# Design review of a nanobody against pesticin C-terminus-like muramidase

Target, pesticin C-terminus-like muramidase: MAAENRVDNAFIDSVEGGQQLDAYVPNNNGVVIDQSGVTVATGVDLGGQTVESLTALGVDQALVTTLTPYLHLTGQDALNALQSSPLHITEAQADVLDNAVRSNILNTVVNSYNNSSDYADFYQLPGGVQTAIASVAYQYGPGLATATPNFWTQVTTGHWQDAVTNLNDFGDAYDTRRDREAALIQQDITNGSVPGGG

Starting nanobody, numbered sequentially along the chain: EVQLQESGGGLVQAGGSLRLSCAASGSPVSLYLIGWYRQAPGKQREVVAVISFLGSLEYVDSVKGRFTISRDNAKNTVYLQMNSLKPEDTAVYYCNVLRDIPSSEREWGKGTLVTVSS

The predicted pose of the binder on its target:
Amino acid sequence: MAAENRVDNAFIDSVEGGQQLDAYVPNNNGVVIDQSGVTVATGVDLGGQTVESLTALGVDQALVTTLTPYLHLTGQDALNALQSSPLHITEAQADVLDNAVRSNILNTVVNSYNNSSDYADFYQLPGGVQTAIASVAYQYGPGLATATPNFWTQVTTGHWQDAVTNLNDFGDAYDTRRDREAALIQQDITNGSVPGGG
Amino acid sequence: EVQLQESGGGLVQAGGSLRLSCAASGSPVSLYLIGWYRQAPGKQREVVAVISFLGSLEYVDSVKGRFTISRDNAKNTVYLQMNSLKPEDTAVYYCNVLRDIPSSEREWGKGTLVTVSS
């Protein structure tokens, strides 16, 4: 199979939960209980972002300009700023932000996979397998060797049926998401794109 | 590598509120999928709320709308705000980094006891 990015972003959108087009600051009954900043899209916290960090992620200048008044603000300052000047972004702008952050994480995972794998290079993997690995990394972070060591061993050594079994009993609260990720790998086993022998 | 310590538990009346803290050292909390767990007497430890690497939040159904997980990167701390507490929320609460290894192979702190009286 030719090397290519086959990550299914529609799947990722369906498991990441809803994008938030109207910005918010995480709070409880109007009381900010942490130092979170203004948050948009799929959990993108602008309080931890700068013009430089967004630019490095490849976010276009027009969107950076729109977000600039909210950068660096946390806690009550963030909530006050948002109450004074509500921030609304379009679905297209939210997709830009989510894709930029996702692309950065994916590139890190791909590099780690290619350095660790006994099985194949990441972009030679079938789309279900690529998507499942990316989906886990978007939740657990790109350092999967540390965060999900059993899963990482399974996917870097080609033990695909073990990876399916592991995801179906991952020990977290996300049984539905894990089962869907497992189904993606199982489909690639069933169609012969990867071996099913464990 | 990351060290986590729970605090903020106590005795509270039903309908009351508590805020639990999970203070981290050795590594930034923002690098991890971190969750709050609880263990009621005679029960298995179960995850309650999770904050992902990208900052998205997930809750088990029994606490949705009542509990809020949050993260303060400057203080390197994860919080669990518990409102509208019920006697069935009585448990020892733990925070930990989520991993795909058995609970018995993971390191756990002492936890923080939450007792909800009727």
């Amino acid at each position: 199979m030719a090397a290519e990015n086959r990550v299914d972003n529609a799947f990722i959108d369906s498991v990441e939960g809803g994008q938030q087009l109207d910005a918010y600051v995480p709070n409880n009954n109007g009381v900010v209980i942490d130092q979170s900043g203004v948050t948009v899209a799929t959990g993108v916290d602008l309080g931890g972002q700068t013009v430089e960090s967004l630019t490095a992620l490849g976010v276009d200048q027009a969107l950076v300009t729109t977000l600039t008044p909210y950068l660096h603000l946390t806690g009550q300052d963030a909530l006050n700023a948002l109450q004074s000047s509500p921030l609304h972004i379009t679905e297209a702008q939210a997709d830009v932000l989510d894709n930029a952050v996702r692309s950065n994480i994916l590139n890190t995972v791909v590099n780690s996979y290619n350095n660790s794998s006994d099985y194949a290079d990441f972009y030679q993997l079938p789309g279900g397998v690529q998507t499942a690995i990316a989906s886990v990394a978007y939740q657990y972070g790109p350092g999967l060797a540390t965060a999900t060591p059993n899963f990482w061993t399974q996917v870097t050594t080609g033990h695909w049926q073990d990876a399916v079994t592991n995801l179906n009993d991952f020990g977290d609260a996300y049984d539905t998401r894990r089962d869907r990720e497992a189904a993606l790998i199982q489909q690639d086993i069933t169609n012969g794109s990867v071996p099913g022998g464990g | 590598e990351v060290q986590l310590q729970e605090s903020g538990g106590g005795l509270v009346q039903a309908g009351g509120s508590l805020r639990l803290s999970c203070a981290a050292s050795g590594s930034p909390v923002s690098l991890y999928l971190i969750g709050w767990y609880r263990q009621a007497p005679g029960k298995q430890r179960e995850v309650v709320a999770v904050i992902s690497f990208l900052g998205s939040l997930e809750y088990v159904d029994s606490v949705k709308g009542r509990f809020t997980i949050s993260r303060d990167n400057a203080k390197n701390t994860v919080y669990l705000q518990m409102n509208s507490l019920k006697p069935e929320d009585t448990a020892v609460y733990y925070c930990n980094v989520l991993r795909d290894i058995p609970s018995s192979e993971r390191e756990w702190g002492k936890g923080t006891l939450v007792t909800v009286s009727s």

All structures were computer models, and all binding effects were predicted from them rather than measured.

Candidate 1 combined L33N and F53M. In the starting binder, Leu33 of CDR1 rested against target Gln139 and Tyr140. Phe53 of CDR2 touched target Ile105, Gly141 and Pro142, and shared a backbone hydrogen bond with Gln139. Placed in that design, the edits shifted predicted binding sharply for the worse. Asn33 hydrogen-bonded to the Tyr140 backbone and Met53 met Tyr140 and Gly141, but both positions lost Gln139, as did binder Ser52. That loss probably outweighed the new bond.

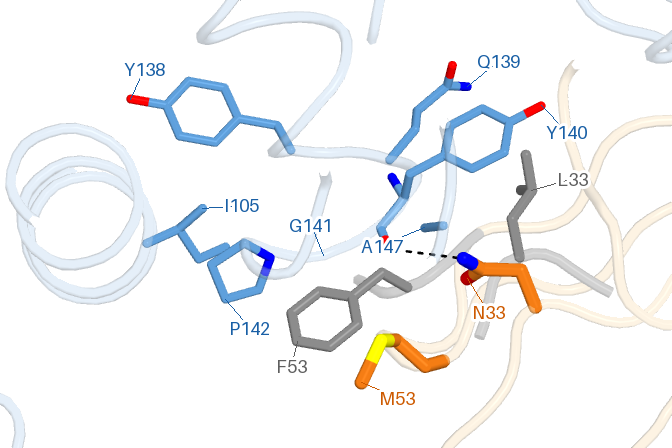
F53M and L33N near target Gln139, Tyr140 and Gly141, with old side chains gray, new ones orange and target residues blue. Each close-up shows one of several predicted models, with close polar atoms joined by dashes; the text counts only contacts that most of the models share.

Candidate 2 paired F53I with R99A, replacing the ring beside target Ile105 and a CDR3 arginine that grazed target Tyr140, Thr146 and Ala147. The variant was expected to fall short of the current lead, still the starting design. Ile53 touched target Ile105, Tyr138 and Gly141 without the Gln139 backbone bond, and Ala99 no longer reached Thr146. Either edit could have been responsible.

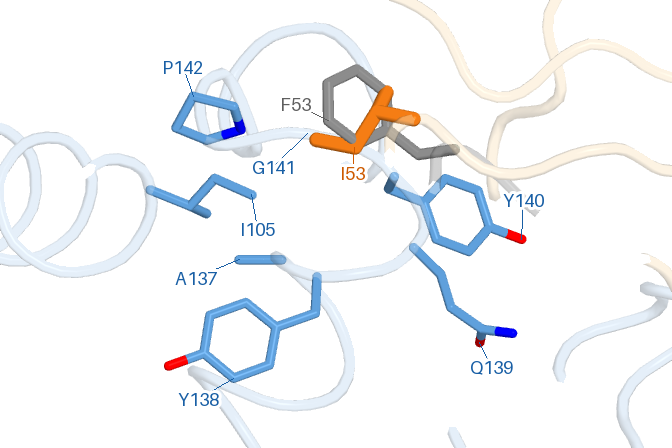
F53I near target Ile105, Tyr138 and Gly141.

Candidate 3 made F53Q and L98I. Binder Phe53 lay against target Ile105, Gly141 and Pro142, and Leu98 of CDR3 against target Tyr140 and Asp172. Predicted binding got far worse. The variant could not be placed reliably on the target, so contacts offered no explanation.

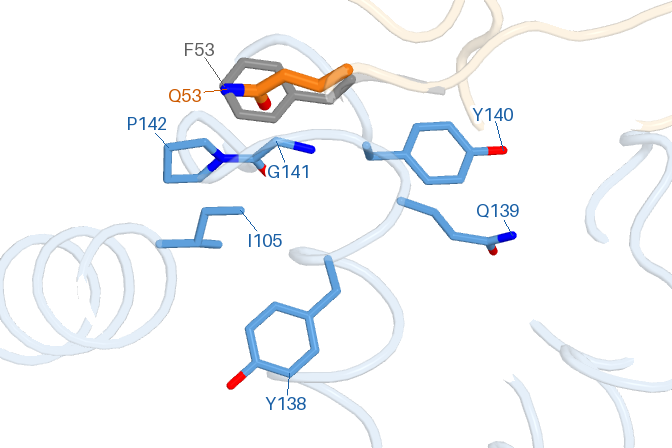
F53Q near target Ile105, Gly141 and Pro142.

Candidate 4 introduced S52W and L54Y in CDR2, where Ser52 touched target Gln139 and Leu54 touched the target's helical Val101 and Ile105. Against the current lead, the variant was predicted to bind more weakly. Trp52 reached target Gln139, Tyr140 and Tyr174, and Tyr54 kept the leucine's partners, but the binder shifted and its Leu33 lost Gln139. The larger rings may have crowded the site.

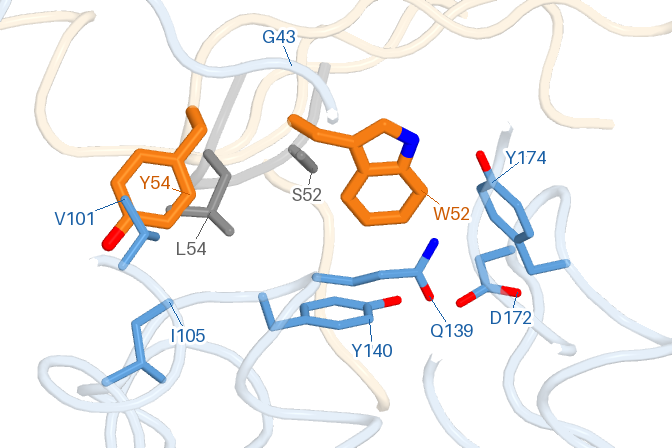
S52W and L54Y near target Val101, Gln139 and Tyr174.

Candidate 5 joined L33R to D100S. Binder Leu33 touched target Gln139 and Tyr140. Asp100 of CDR3 nestled against target Thr148, Asn150 and Phe170, hydrogen-bonding with Asn150, the Phe151 backbone and Asn166. Once edited, the binder was expected to grip far more loosely than the current lead. No dependable pose emerged. Serine may be too short for those bonds, and arginine may fit poorly in a leucine's place.

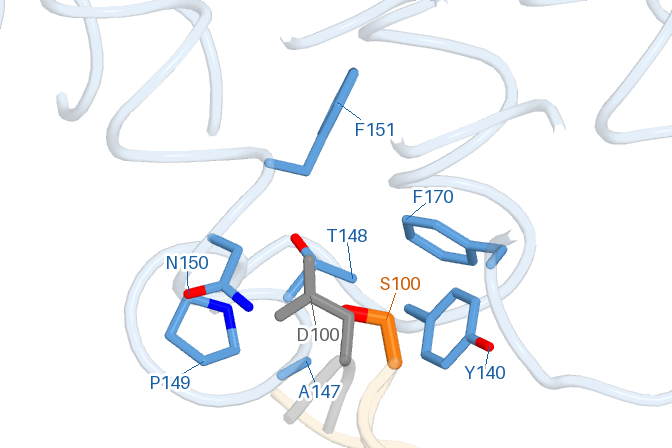
D100S near target Thr148, Asn150 and Phe151.

Candidate 6 combined F53I and S104E. Binder Phe53 contacted target Ile105, Gln139, Gly141 and Pro142, while Ser104 of CDR3 had no lasting partner. The computed verdict was a probable gain in affinity, and both edits were carried into the new lead. Ile53 fitted against target Tyr138, Gln139 and Gly141 and kept the backbone bond, while Glu104 made no stable contact. A compact branched side chain may suit this spot, although candidate 2 also carried it, and neither edit was tested alone.

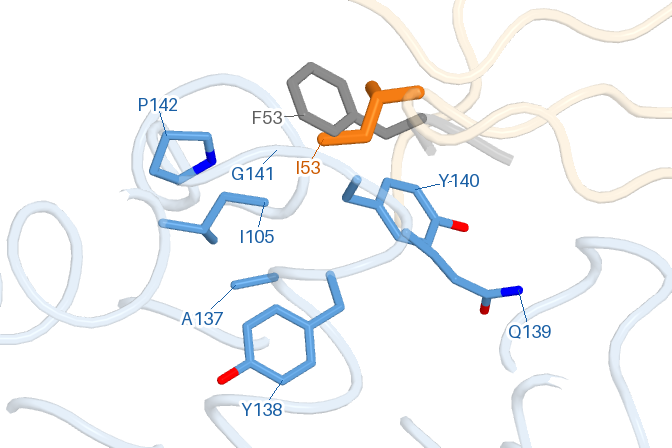
F53I near target Tyr138, Gln139 and Gly141.

Candidate 7 made I53M and D100Y, replacing the isoleucine at target Tyr138, Gln139 and Gly141 and the aspartate bonded to target Asn150, Phe151 and Asn166. In the current lead, these edits shifted predicted binding very unfavorably. Modelling gave no trustworthy placement. A tyrosine ring plausibly could not reproduce the small carboxylate's bonds, though methionine may have contributed.

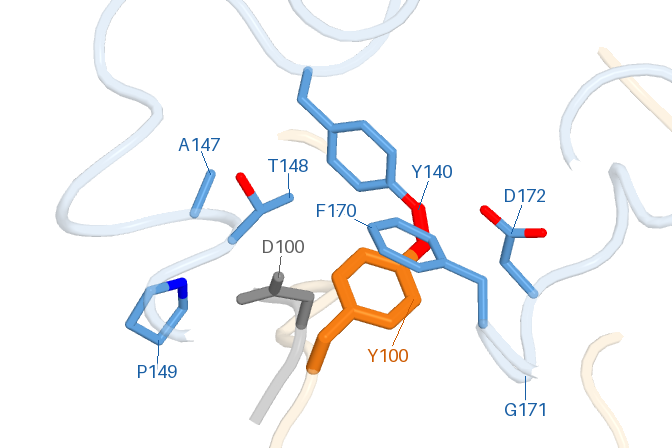
D100Y near target Tyr140, Thr148 and Phe170.

Candidate 8 introduced R99Y and I101L in CDR3. In the current lead, Arg99 hydrogen-bonded to the backbone of target Thr146, and Ile101 leaned on target Pro149. Given these edits, binding was expected to fall far short of that design's. The pose was too uncertain to show why.

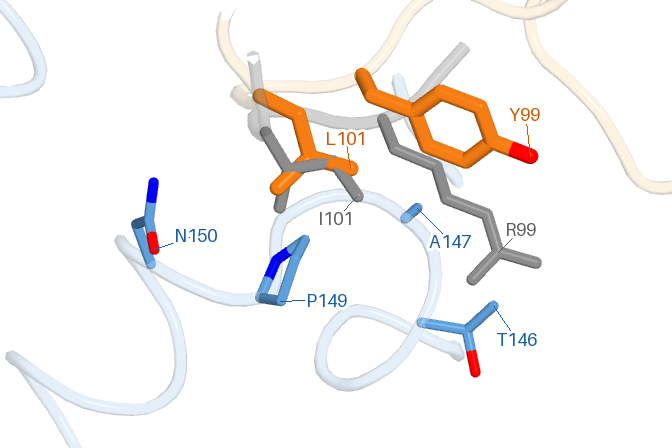
R99Y and I101L near target Thr146 and Pro149.

Candidate 9 paired I53F with D100L. Binder Ile53 held target Gln139, and Asp100 made its bonds around target Asn150. Modelled binding got much worse, and no reliable pose was found. Since phenylalanine had been accommodated in the starting design, the likelier cause was Leu100, whose side chain cannot hydrogen-bond.

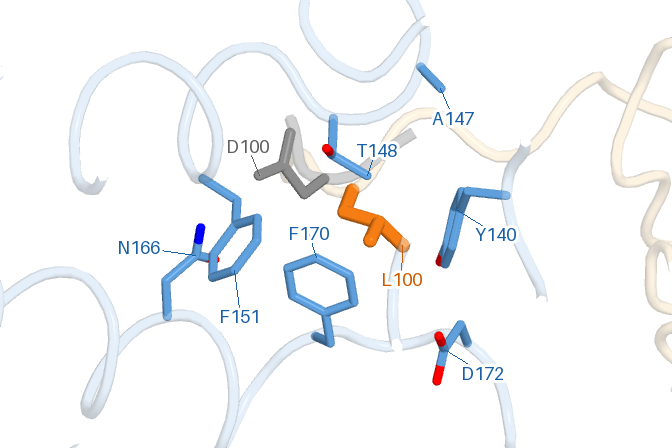
D100L near target Thr148, Phe151 and Asn166, with the variant laid onto the earlier design's pose.

Candidate 10 made S52A and L57T in CDR2. Ser52 sat against target Gln139, and Leu57 only brushed target Tyr174. Compared with the current lead, the variant was predicted to bind more tightly, so both edits were kept. Ala52 and Thr57 had the same partners as their predecessors, leaving the gain unexplained by their contacts.

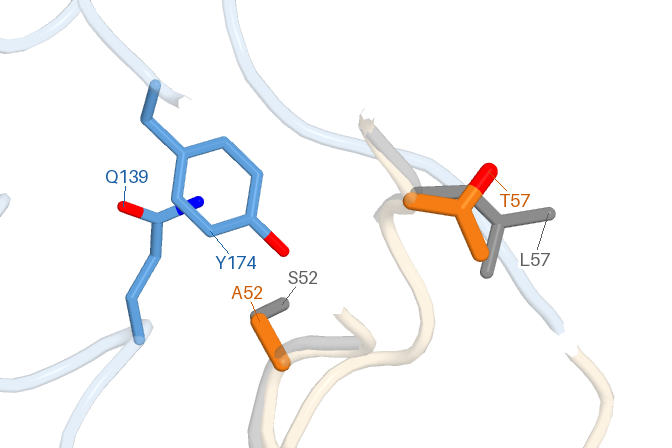
S52A and L57T near target Gln139 and Tyr174, with the old binder laid onto the new pose.

Candidate 11 combined I53R and S56T. Binder Ile53 touched target Tyr138, Gln139 and Gly141, while Ser56 of CDR2 hydrogen-bonded to target Gln139 and, through its own backbone, Tyr174. With the edits made, the expected grip was far looser than the current lead's. The binder shifted, Arg53 retained only Gly141, and Thr56 merely skimmed Tyr174. Binder Leu33 also lost Tyr174, and Ala52 lost Gln139. Either the long charged side chain or threonine's extra methyl could have unseated the loop.

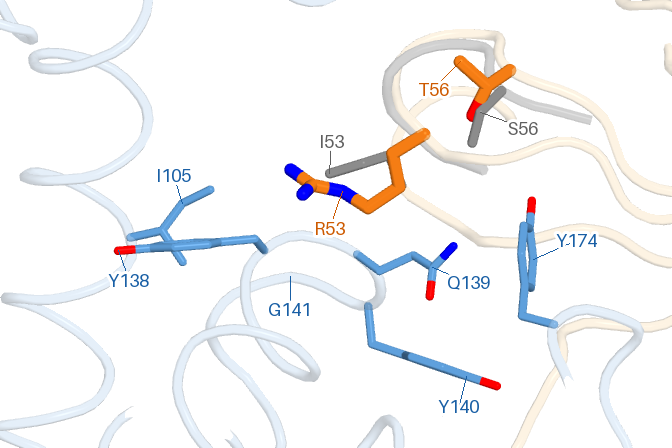
I53R and S56T near target Gln139, Gly141 and Tyr174, with the old binder laid onto the new pose.

Candidate 12 paired L54I with S56T. Binder Leu54 touched target Val101, and Ser56 bridged target Gln139 and Tyr174. The prediction pointed to a large loss in affinity. Ile54 made only glancing contacts, Thr56 met target Thr42 instead, and binder Ile53 lost its packing and backbone bond with Gln139. Both S56T variants lacked the serine's hydrogen bonds, suggesting little room for branching there, although neither isolated the edit.

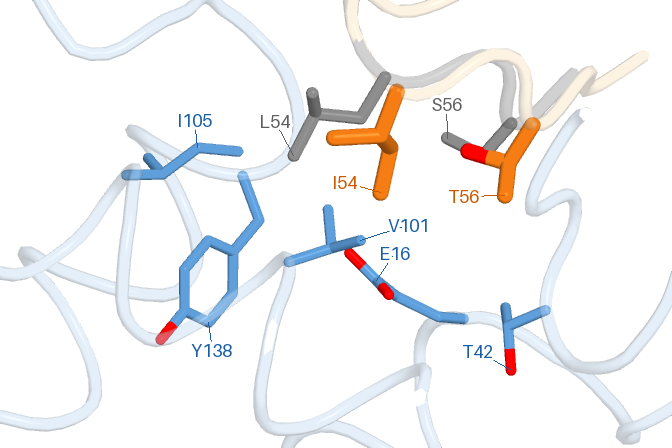
L54I and S56T near target Thr42 and Val101, with the old binder laid onto the new pose.

Candidate 13 introduced L31D and L33I in CDR1. Leu31 grazed target Tyr140, and Leu33 lay against target Gln139, Tyr140 and Tyr174. Placed in the current lead, the pair moved predicted binding steeply downward. Asp31 found no stable partner, Ile33 lost Tyr174, and binder Val50 lost target Ala173. Reduced packing or the added charge could have been responsible.

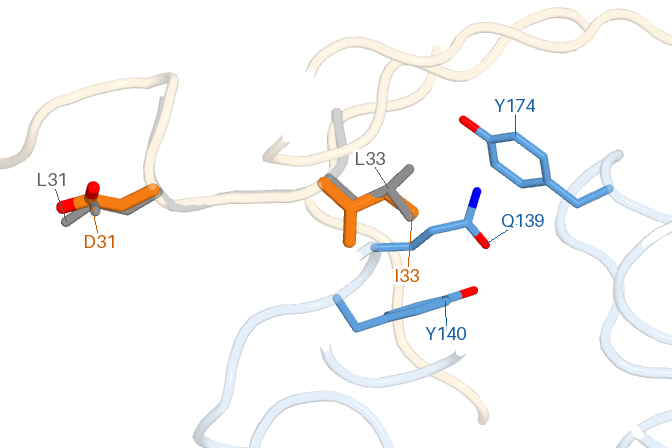
L31D and L33I with target Gln139, Tyr140 and Tyr174.

Candidate 14 joined L33I to E105D, changing the same leucine at target Gln139, Tyr140 and Tyr174 and a CDR3 glutamate with no lasting contact. The variant was expected to roughly equal the current lead in binding, and was not adopted. Asp105 stayed unengaged, and the Tyr174 and Ala173 contacts were lost as in candidate 13. Those losses therefore seemed tolerable, implicating L31D in the earlier drop, perhaps through unpaired charge at the interface's edge.

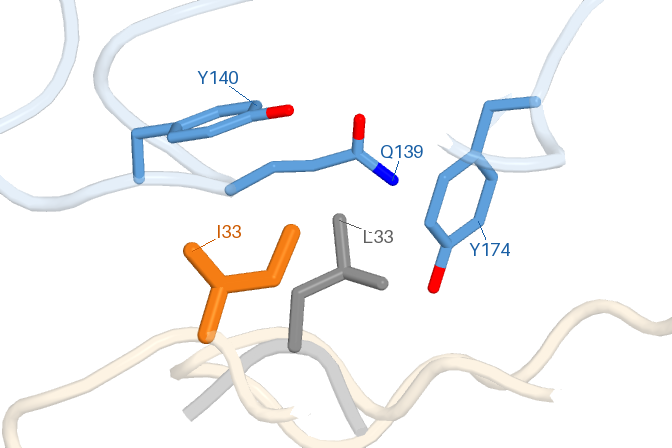
L33I near target Gln139, Tyr140 and Tyr174.

Candidate 15 made G26Q and L54Y. Gly26 of CDR1 had no regular partner, and binder Leu54 touched target Val101. Predicted binding became far worse. Gln26 stayed unengaged, while Tyr54 hydrogen-bonded to target Glu16 and touched Thr42, Val101 and Tyr138. However, binder Ile53 lost its backbone bond to target Gln139. As in candidate 4, added bulk may have disturbed neighboring contacts.

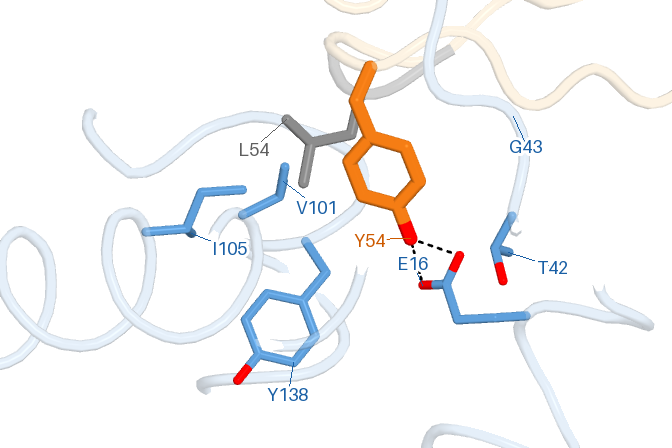
L54Y near target Glu16, Thr42 and Val101, with the old binder laid onto the new pose.

Candidate 16 combined G26K and D100L, replacing the unengaged glycine and the aspartate bonded to target Asn150, Phe151 and Asn166. Against the current lead, the variant was predicted to bind far more weakly. Lys26 brushed target Ile33. Leu100 touched target Tyr140, Thr148 and Phe170 and formed a backbone bond with Ala147, which apparently could not replace the aspartate's polar network.

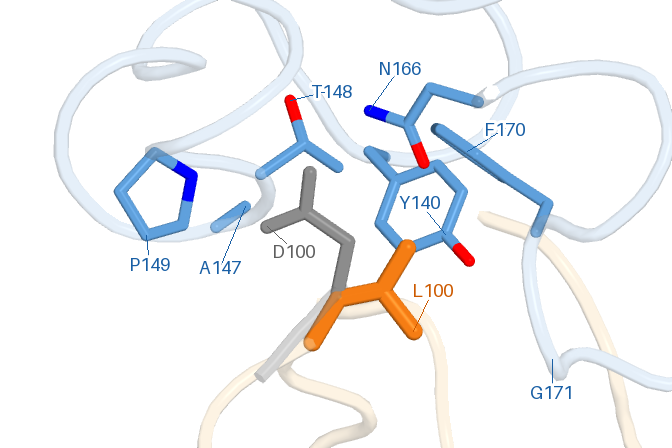
D100L near target Ala147, Thr148 and Phe170.

The best design overall was candidate 10, carrying S52A, F53I, L57T and S104E. It was predicted to bind far better than the start, with a confidently modelled interface.

Final sequence: EVQLQESGGGLVQAGGSLRLSCAASGSPVSLYLIGWYRQAPGKQREVVAVIAILGSTEYVDSVKGRFTISRDNAKNTVYLQMNSLKPEDTAVYYCNVLRDIPSEEREWGKGTLVTVSS

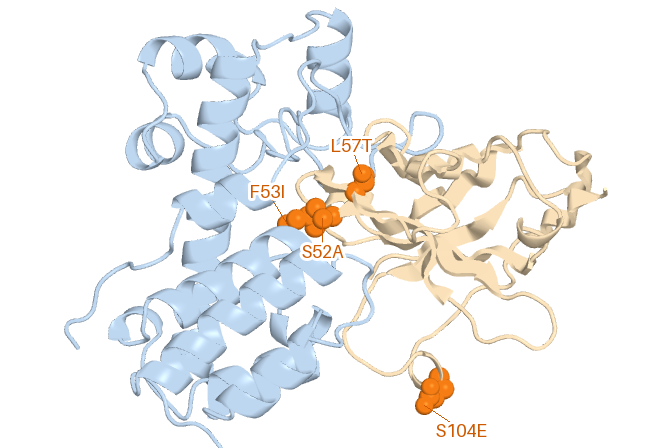
The final complex, with the target pale blue, the binder pale orange and side chains that differ from the start as orange spheres.

The predictions favored a compact CDR2 against target Tyr138 through Gly141. That meant small Ala52, hydrophobic Ile53 with its backbone bonded to target Gln139, Leu54 on target Val101, and Ser56 hydrogen-bonding to target Gln139 and Tyr174. Binder Thr57 and Glu104 accompanied the gains without a clear role. An aliphatic residue at binder position 33 covered target Gln139 and Tyr140, while binder Val47, Val50 and Glu58 covered the patch at target Ala173 and Tyr174.

In CDR3, the predictions favored Asp100, whose carboxylate can accept hydrogen bonds from target Asn166 and the Asn150 and Phe151 backbone. Around it, binder Leu98 and Ile101 supplied hydrophobic packing and Arg99 bonded to target Thr146. The models disfavored replacing Asp100 or Arg99, aromatic bulk at binder positions 52 and 54, polar or long flexible side chains at 53, threonine at 56 and aspartate at 31. Because every candidate carried paired edits, these preferences remained inferences.